Target, a DUF6415 family natural product biosynthesis protein from Streptomyces: MTSTPPEAAATQGPDVPPDGDQRPVDVETIRASIAEAHRLRGLAATDAELLDVTAALRGHIAVLLPDVQAATDELWHGSLEWSRRSGRLSGIRAQCDQKVGAGKLASYVQVNQLQRDCEWLLTDYEARQK

Starting design, a 79-residue minibinder: SAEEVLRELKRELRRLFREAEKEIDRLERLSGGEDEERREVKRRIEKLLEEVFELQEKIDDKAEEGFSPEDYRSFRRFA

Structure prediction before any mutation:
Amino acid sequence: MTSTPPEAAATQGPDVPPDGDQRPVDVETIRASIAEAHRLRGLAATDAELLDVTAALRGHIAVLLPDVQAATDELWHGSLEWSRRSGRLSGIRAQCDQKVGAGKLASYVQVNQLQRDCEWLLTDYEARQK
Amino acid sequence: SAEEVLRELKRELRRLFREAEKEIDRLERLSGGEDEERREVKRRIEKLLEEVFELQEKIDDKAEEGFSPEDYRSFRRFA
């Protein structure tokens, strides 16, 4: 009679960091979201379209932001370039923390800024992949 | 100075946003029966949005000139 208890799920102790997800950034999907945001600049965009692209852009920014921040942190912290990039990254974080704006006008403006932020991050990411 | 430019751009952006809000409120009051005026109000709102988007671009371009993080972050909030 073999008694093999099911292997209990290993308890994640404090010494096992969650650092194993290094999936490549899906540049094509990010570019598609940027293009969609650009297409939705007119008053004909639906609320659902604006909400969907807002969520997509925020997700893309969340994926890109740690990479761009890490590259920025490697610069000399007294340099003008570090200061400029840190300012832009601070603005991007603040934009992503904002609630979805009430009303259609606020949504258009927010989508446009998110698209510009996402494109800036993607451009930096792509420049460092070459 | 870059801070003075940022403050001026923020003032203009707030002004345009409020103007567009007034036109949207006007459009809601015109429902039905006033097709020509409704089209004109929509055209004005679209023009105002184009101006807002142009200002957003100008502010991002100025960020490459070293805007302080505080000023840049403050600009991103409309609410």

The target's site was mostly helical. It offered nonpolar surface at L105, A106, Y108, V109 and loop residue L43, an open stretch around G87 and G91, and arginines including R41, R88 and R116. The binder met it with three helices. All structures and binding effects here were computed, not measured.

Each round tested swaps in the binder against the incumbent, the best design so far.

## Round 1: positions 53 and 57

F to L at position 53, with E to R at position 57, was predicted to weaken binding. In binder helix 2, F53 had rested against the target's R41, Y108 and N112; the smaller leucine no longer reached R41. R57 stayed beside target R116, replacing opposite charges with like ones. Either swap could have hurt.

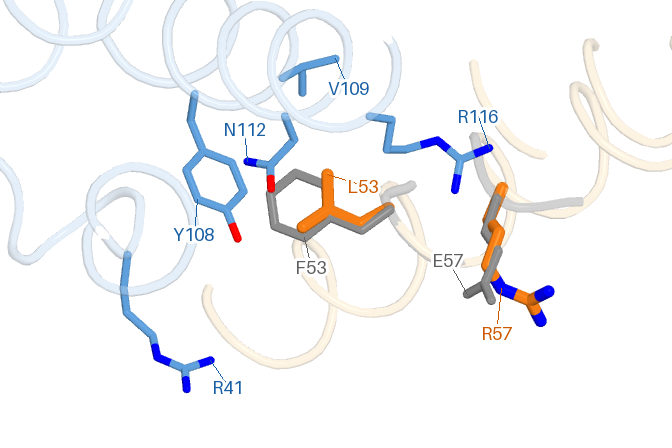
F to L at position 53 and E to R at position 57 near target R41, Y108, N112 and R116, with old side chains gray, new ones orange and target residues blue. Dashes in these pictures mark polar contacts in a single prediction; the description keeps to bonds found in a majority of the models.

## Round 2: positions 17 and 79

F to Y at position 17 and A to V at position 79 together outperformed the incumbent in silico. In helix 1, tyrosine kept phenylalanine's contacts with target L105, A106 and V109 and added a hydrogen bond to the A106 backbone. V79, at the binder's tail, only grazed target Q98. The new bond is a plausible but unisolated cause. Both swaps were carried forward.

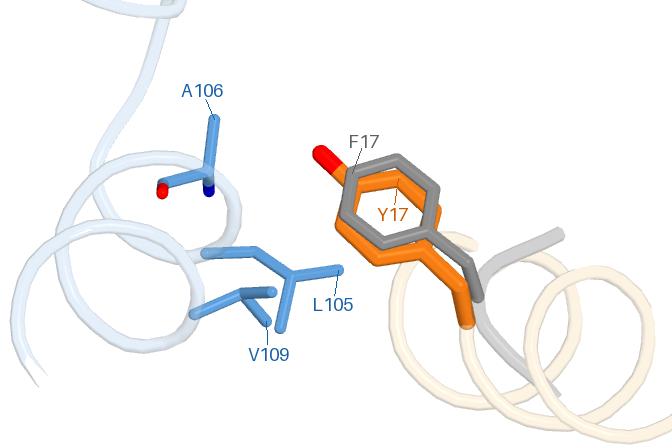
F to Y at position 17, beside target L105, A106 and V109.

## Round 3: positions 53 and 67

With F to N at position 53 and F to I at position 67, the modelled interface deteriorated. N53 hydrogen-bonded to target R116 but abandoned the ring's contacts with R41, Y108 and N112. Loop position 67 had no lasting target contact either way, so the missing ring seems the likelier cause.

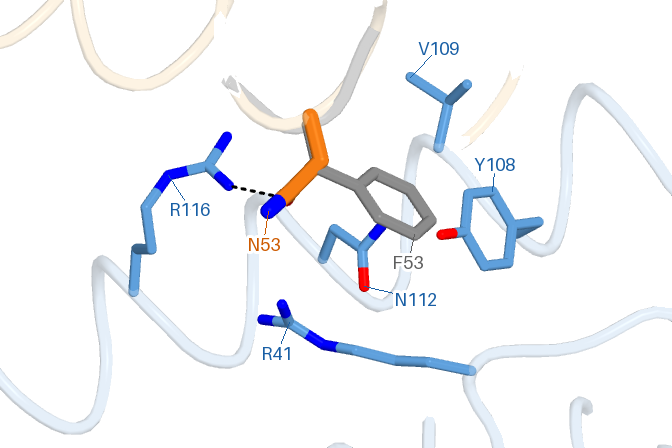
F to N at position 53, among target R41, Y108, N112 and R116.

## Round 4: positions 17 and 72

Y to W at position 17, with Y to F at position 72, left predicted binding about the same. W17 covered the same patch without the bond to target A106. In helix 3, position 72 shifted from target S83 and G87 to G87, R88 and G91. Both positions apparently tolerated another aromatic, though opposing effects may have cancelled. The incumbent stayed.

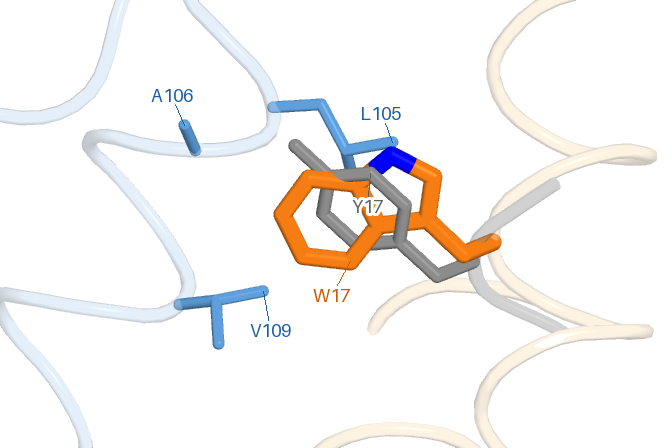
Y to W at position 17, against target L105, A106 and V109.

## Round 5: positions 53 and 78

The design with F to L at position 53 and F to M at position 78 was predicted to bind much more weakly. This time L53 kept target R41 and N112 but lost Y108, while position 78 had no persistent contact before or after. As in round 1, leucine seemed too small to span phenylalanine's partners.

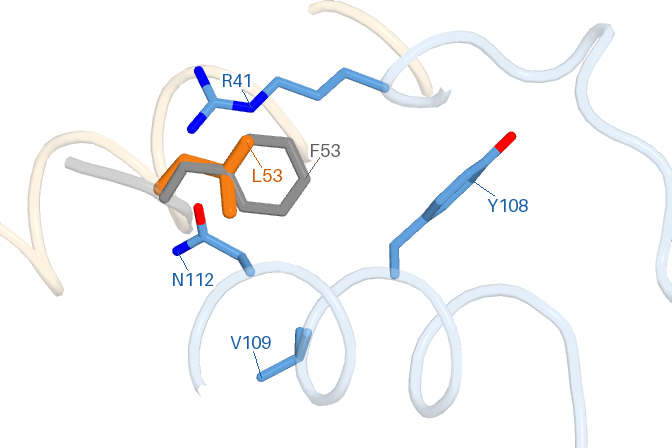
F to L at position 53, facing target R41, Y108 and N112.

## Round 6: positions 42 and 57

Combining K to L at position 42 with E to W at position 57 was computed to be strongly unfavorable. In helix 2, K42 had leaned on target L43, which leucine merely brushed. W57 still touched target R116 but offered no complementary charge. Binder D60 also lost its hydrogen bond to target Q113, perhaps because the bulky ring disturbed the fit.

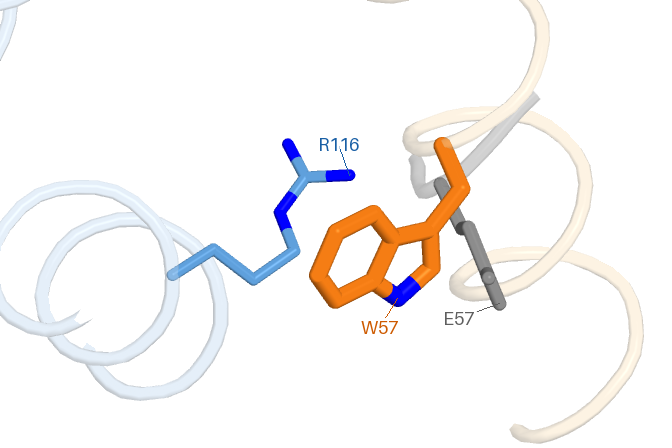
E to W at position 57, next to target R116.

## Round 7: positions 49 and 57

L to K at position 49, with E to D at position 57, badly underperformed in silico. L49 in helix 2 had nestled against target L105 and Y108; lysine lost L105 and hydrogen-bonded to the R41 backbone. D57 gained a salt bridge with target R116. Putting a charge on a nonpolar patch probably outweighed these new bonds.

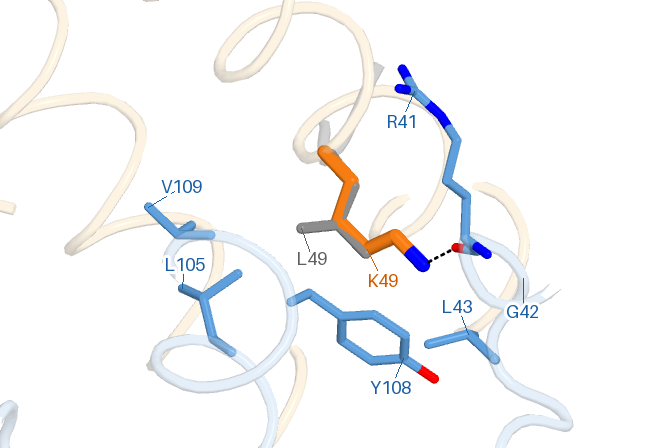
L to K at position 49, near target R41, L43, L105 and Y108.

## Round 8: positions 53 and 76

The modelled interface deteriorated sharply after F to E at position 53 and R to H at position 76. E53 formed a salt bridge with target R41 and a hydrogen bond to Y108, yet binder L49 lost target L105. In helix 3, position 76 left target G87 and only skimmed Q95 and Q98. Polar bonds may be a poor substitute for the ring at 53.

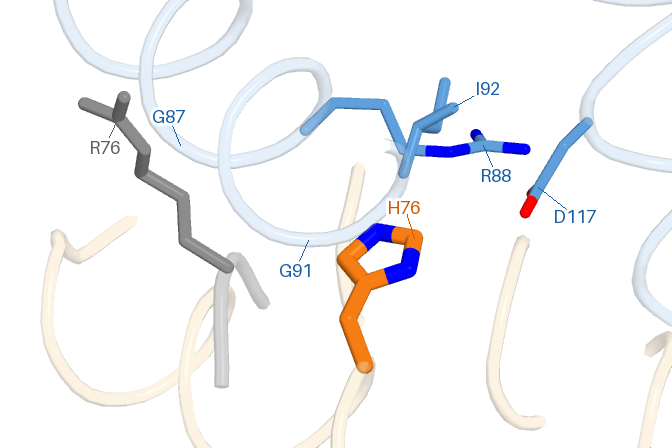
R to H at position 76 near target G87, R88 and D117, with the old binder laid onto the new pose.

## Round 9: positions 60 and 78

D to E at position 60, with F to Y at position 78, was predicted to weaken binding greatly. In helix 2, D60 had formed salt bridges with target R88 and R116 and a hydrogen bond to Q113. The longer glutamate kept the bridges but lost that bond and the close fit against the arginines. Y78 made only a glancing new contact with target Q113. Length may matter at 60 as well as charge.

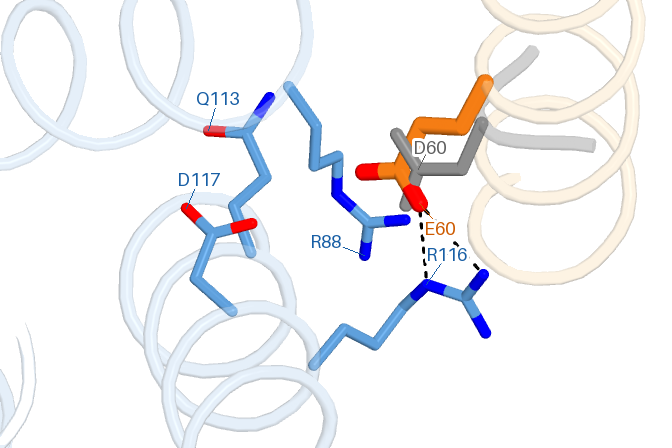
D to E at position 60, among target R88, Q113, R116 and D117.

## Round 10: positions 13 and 77

L to A at position 13 and R to S at position 77 were together predicted to strengthen binding. Neither position, in helix 1 and the tail respectively, held a target contact before or after. Elsewhere, binder E46, Q56 and E64 gained hydrogen bonds to target L43, Q113 and R84, in that order. Some of these also appeared in weaker designs, so the contacts leave the gain unexplained. This design became the incumbent.

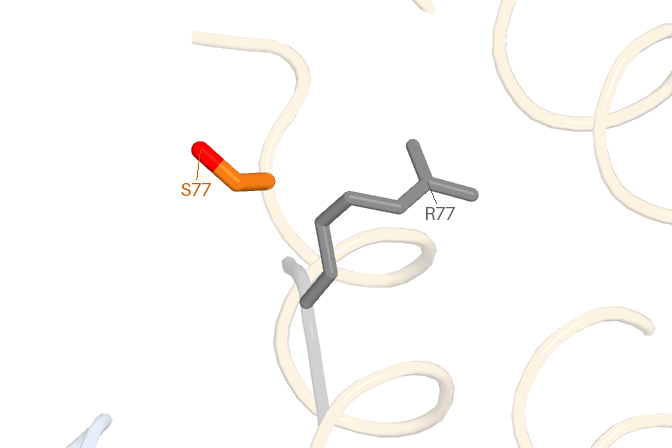
R to S at position 77, with the old binder laid onto the new pose and no target residue close enough to draw.

## Round 11: positions 50 and 78

E to R at position 50, with F to M at position 78, underperformed in silico. The charge reversal in helix 2 removed a salt bridge with target R41. In this incumbent, binder F78 and V79 both lay against target V109; M78 scarcely reached it and V79 lost it. Either swap could account for the decline.

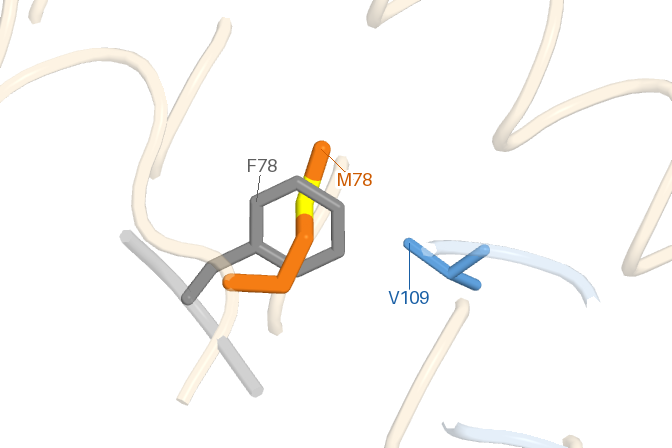
F to M at position 78, beside target V109.

## Round 12: positions 8 and 76

Predicted binding hardly changed with E to R at position 8 and R to A at position 76. Position 8, in helix 1, stayed off the interface. Alanine gave up a salt bridge with target D117 but escaped the like charge of R88, kept Q113, touched V109 and bonded through its backbone to Q98. These effects may have balanced. Neither swap was kept.

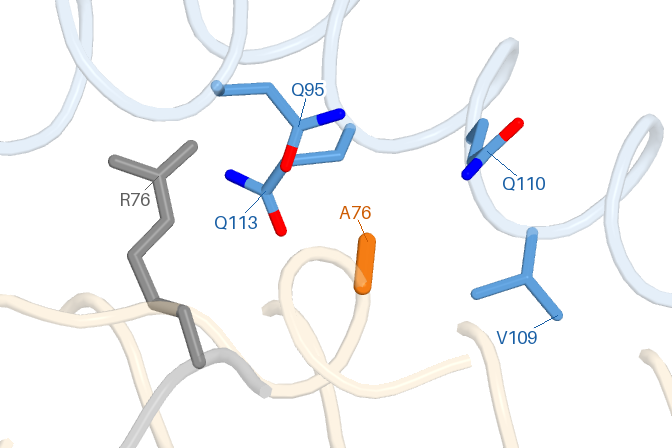
R to A at position 76 near target Q95, V109 and Q113, with the old binder laid onto the new pose.

## Round 13: positions 46 and 60

E to I at position 46, with D to L at position 60, was computed to be highly unfavorable. In helix 2, I46 still touched target L43 but lost the hydrogen bond to its backbone. L60 stayed against target R116 while forfeiting the salt bridges with R88 and R116 and the bond to Q113. Leaving those arginines without their acid was probably the larger cost.

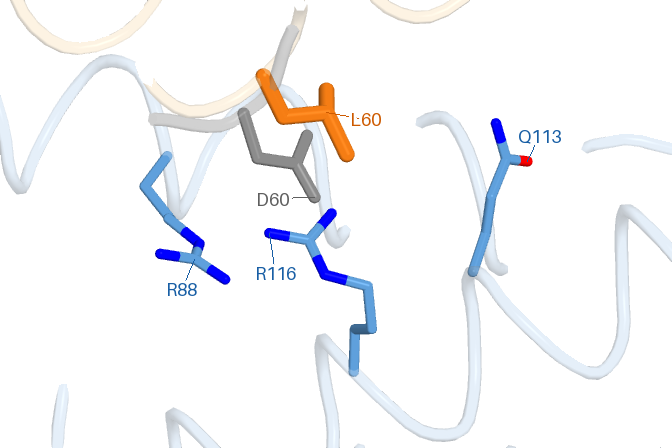
D to L at position 60, near target R88, Q113 and R116.

## Round 14: positions 64 and 69

E to Q at position 64 and P to N at position 69 were computed to be roughly neutral. E64, late in helix 2, had formed a salt bridge with target R88 and hydrogen bonds with R84 and W120; glutamine only brushed them. In helix 3, position 69 loosened its contact with target G87. These contacts apparently contributed little, and the incumbent stayed.

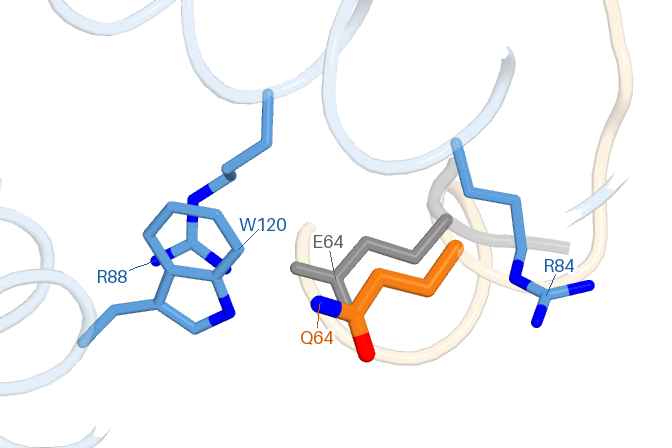
E to Q at position 64, by target R84, R88 and W120.

## Round 15: positions 65 and 78

A design carrying E to I at position 65 and F to Y at position 78 was predicted to bind more weakly. Position 65 in helix 2 remained marginal, grazing target R84 and now L80, while Y78 preserved the contact with target V109. The contacts do not explain the loss.

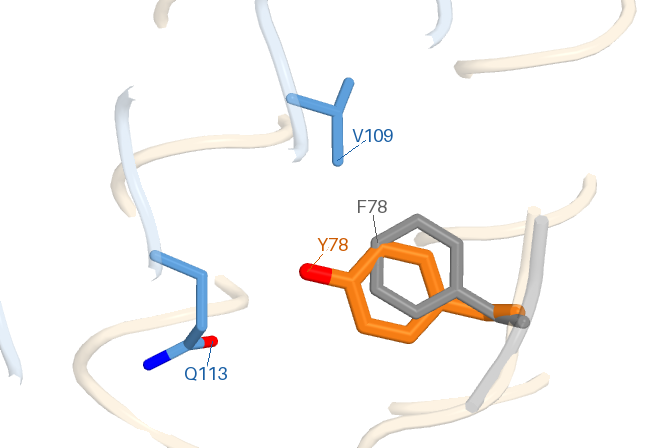
F to Y at position 78, near target V109 and Q113.

## Round 16: positions 17 and 72

Y to W at position 17, with Y to D at position 72, worsened the modelled interface. W17 again kept its patch but lost the bond to target A106. Y72 had covered target G87 and R88 and hydrogen-bonded to R88; aspartate held no target contact. Since W17 was tolerated alongside F72 on an earlier incumbent, losing the ring at 72 is the likelier cause.

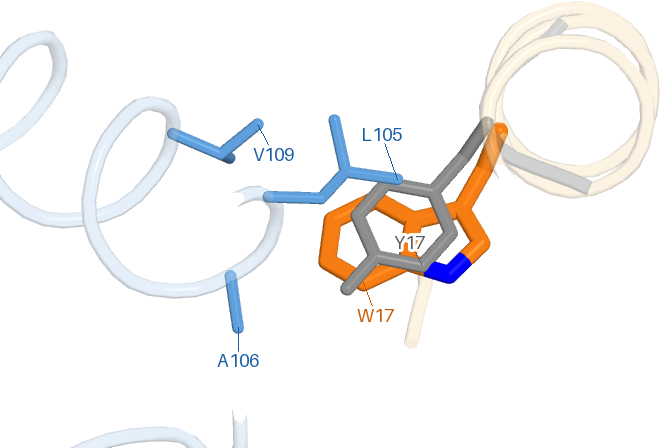
Y to W at position 17, beside target L105, A106 and V109.

The best design came from round 10. Carrying A13, Y17, S77 and V79, it was predicted to bind far more tightly than the start, with a confidently modelled interface.

Final design: SAEEVLRELKREARRLYREAEKEIDRLERLSGGEDEERREVKRRIEKLLEEVFELQEKIDDKAEEGFSPEDYRSFRSFV

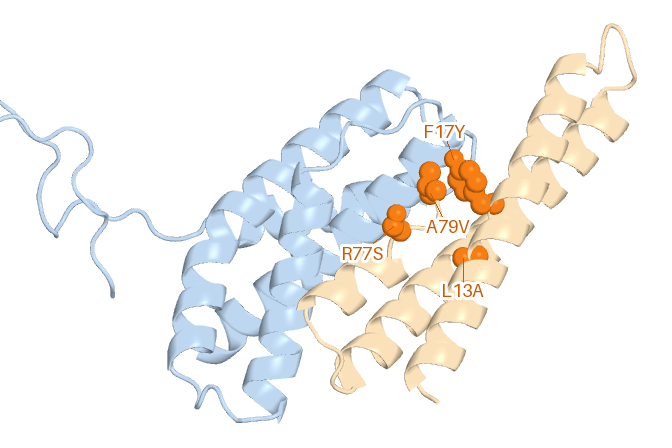
The whole final complex, with the target pale blue, the binder pale orange and side chains that differ from the start as orange spheres.

Because swaps came in pairs, the lessons for individual positions are inferences. The predictions favored nonpolar cover for the target's L105, A106, Y108 and V109: an aromatic at binder position 17, leucine at 49 and phenylalanine at 53. They also favored an aromatic at 72, over target G87 and R88.

Facing the target's arginines, they favored acids, especially aspartate at binder position 60 between R88 and R116, along with glutamates at 50 and 57. Binder positions 64, 69 and 76 appeared more forgiving, although every design that replaced F78 fared worse.

The predictions argued against shrinking or charging the side chains at 49 and 53, lengthening or neutralizing the acid at 60, and placing positive residues opposite target R41 or R116.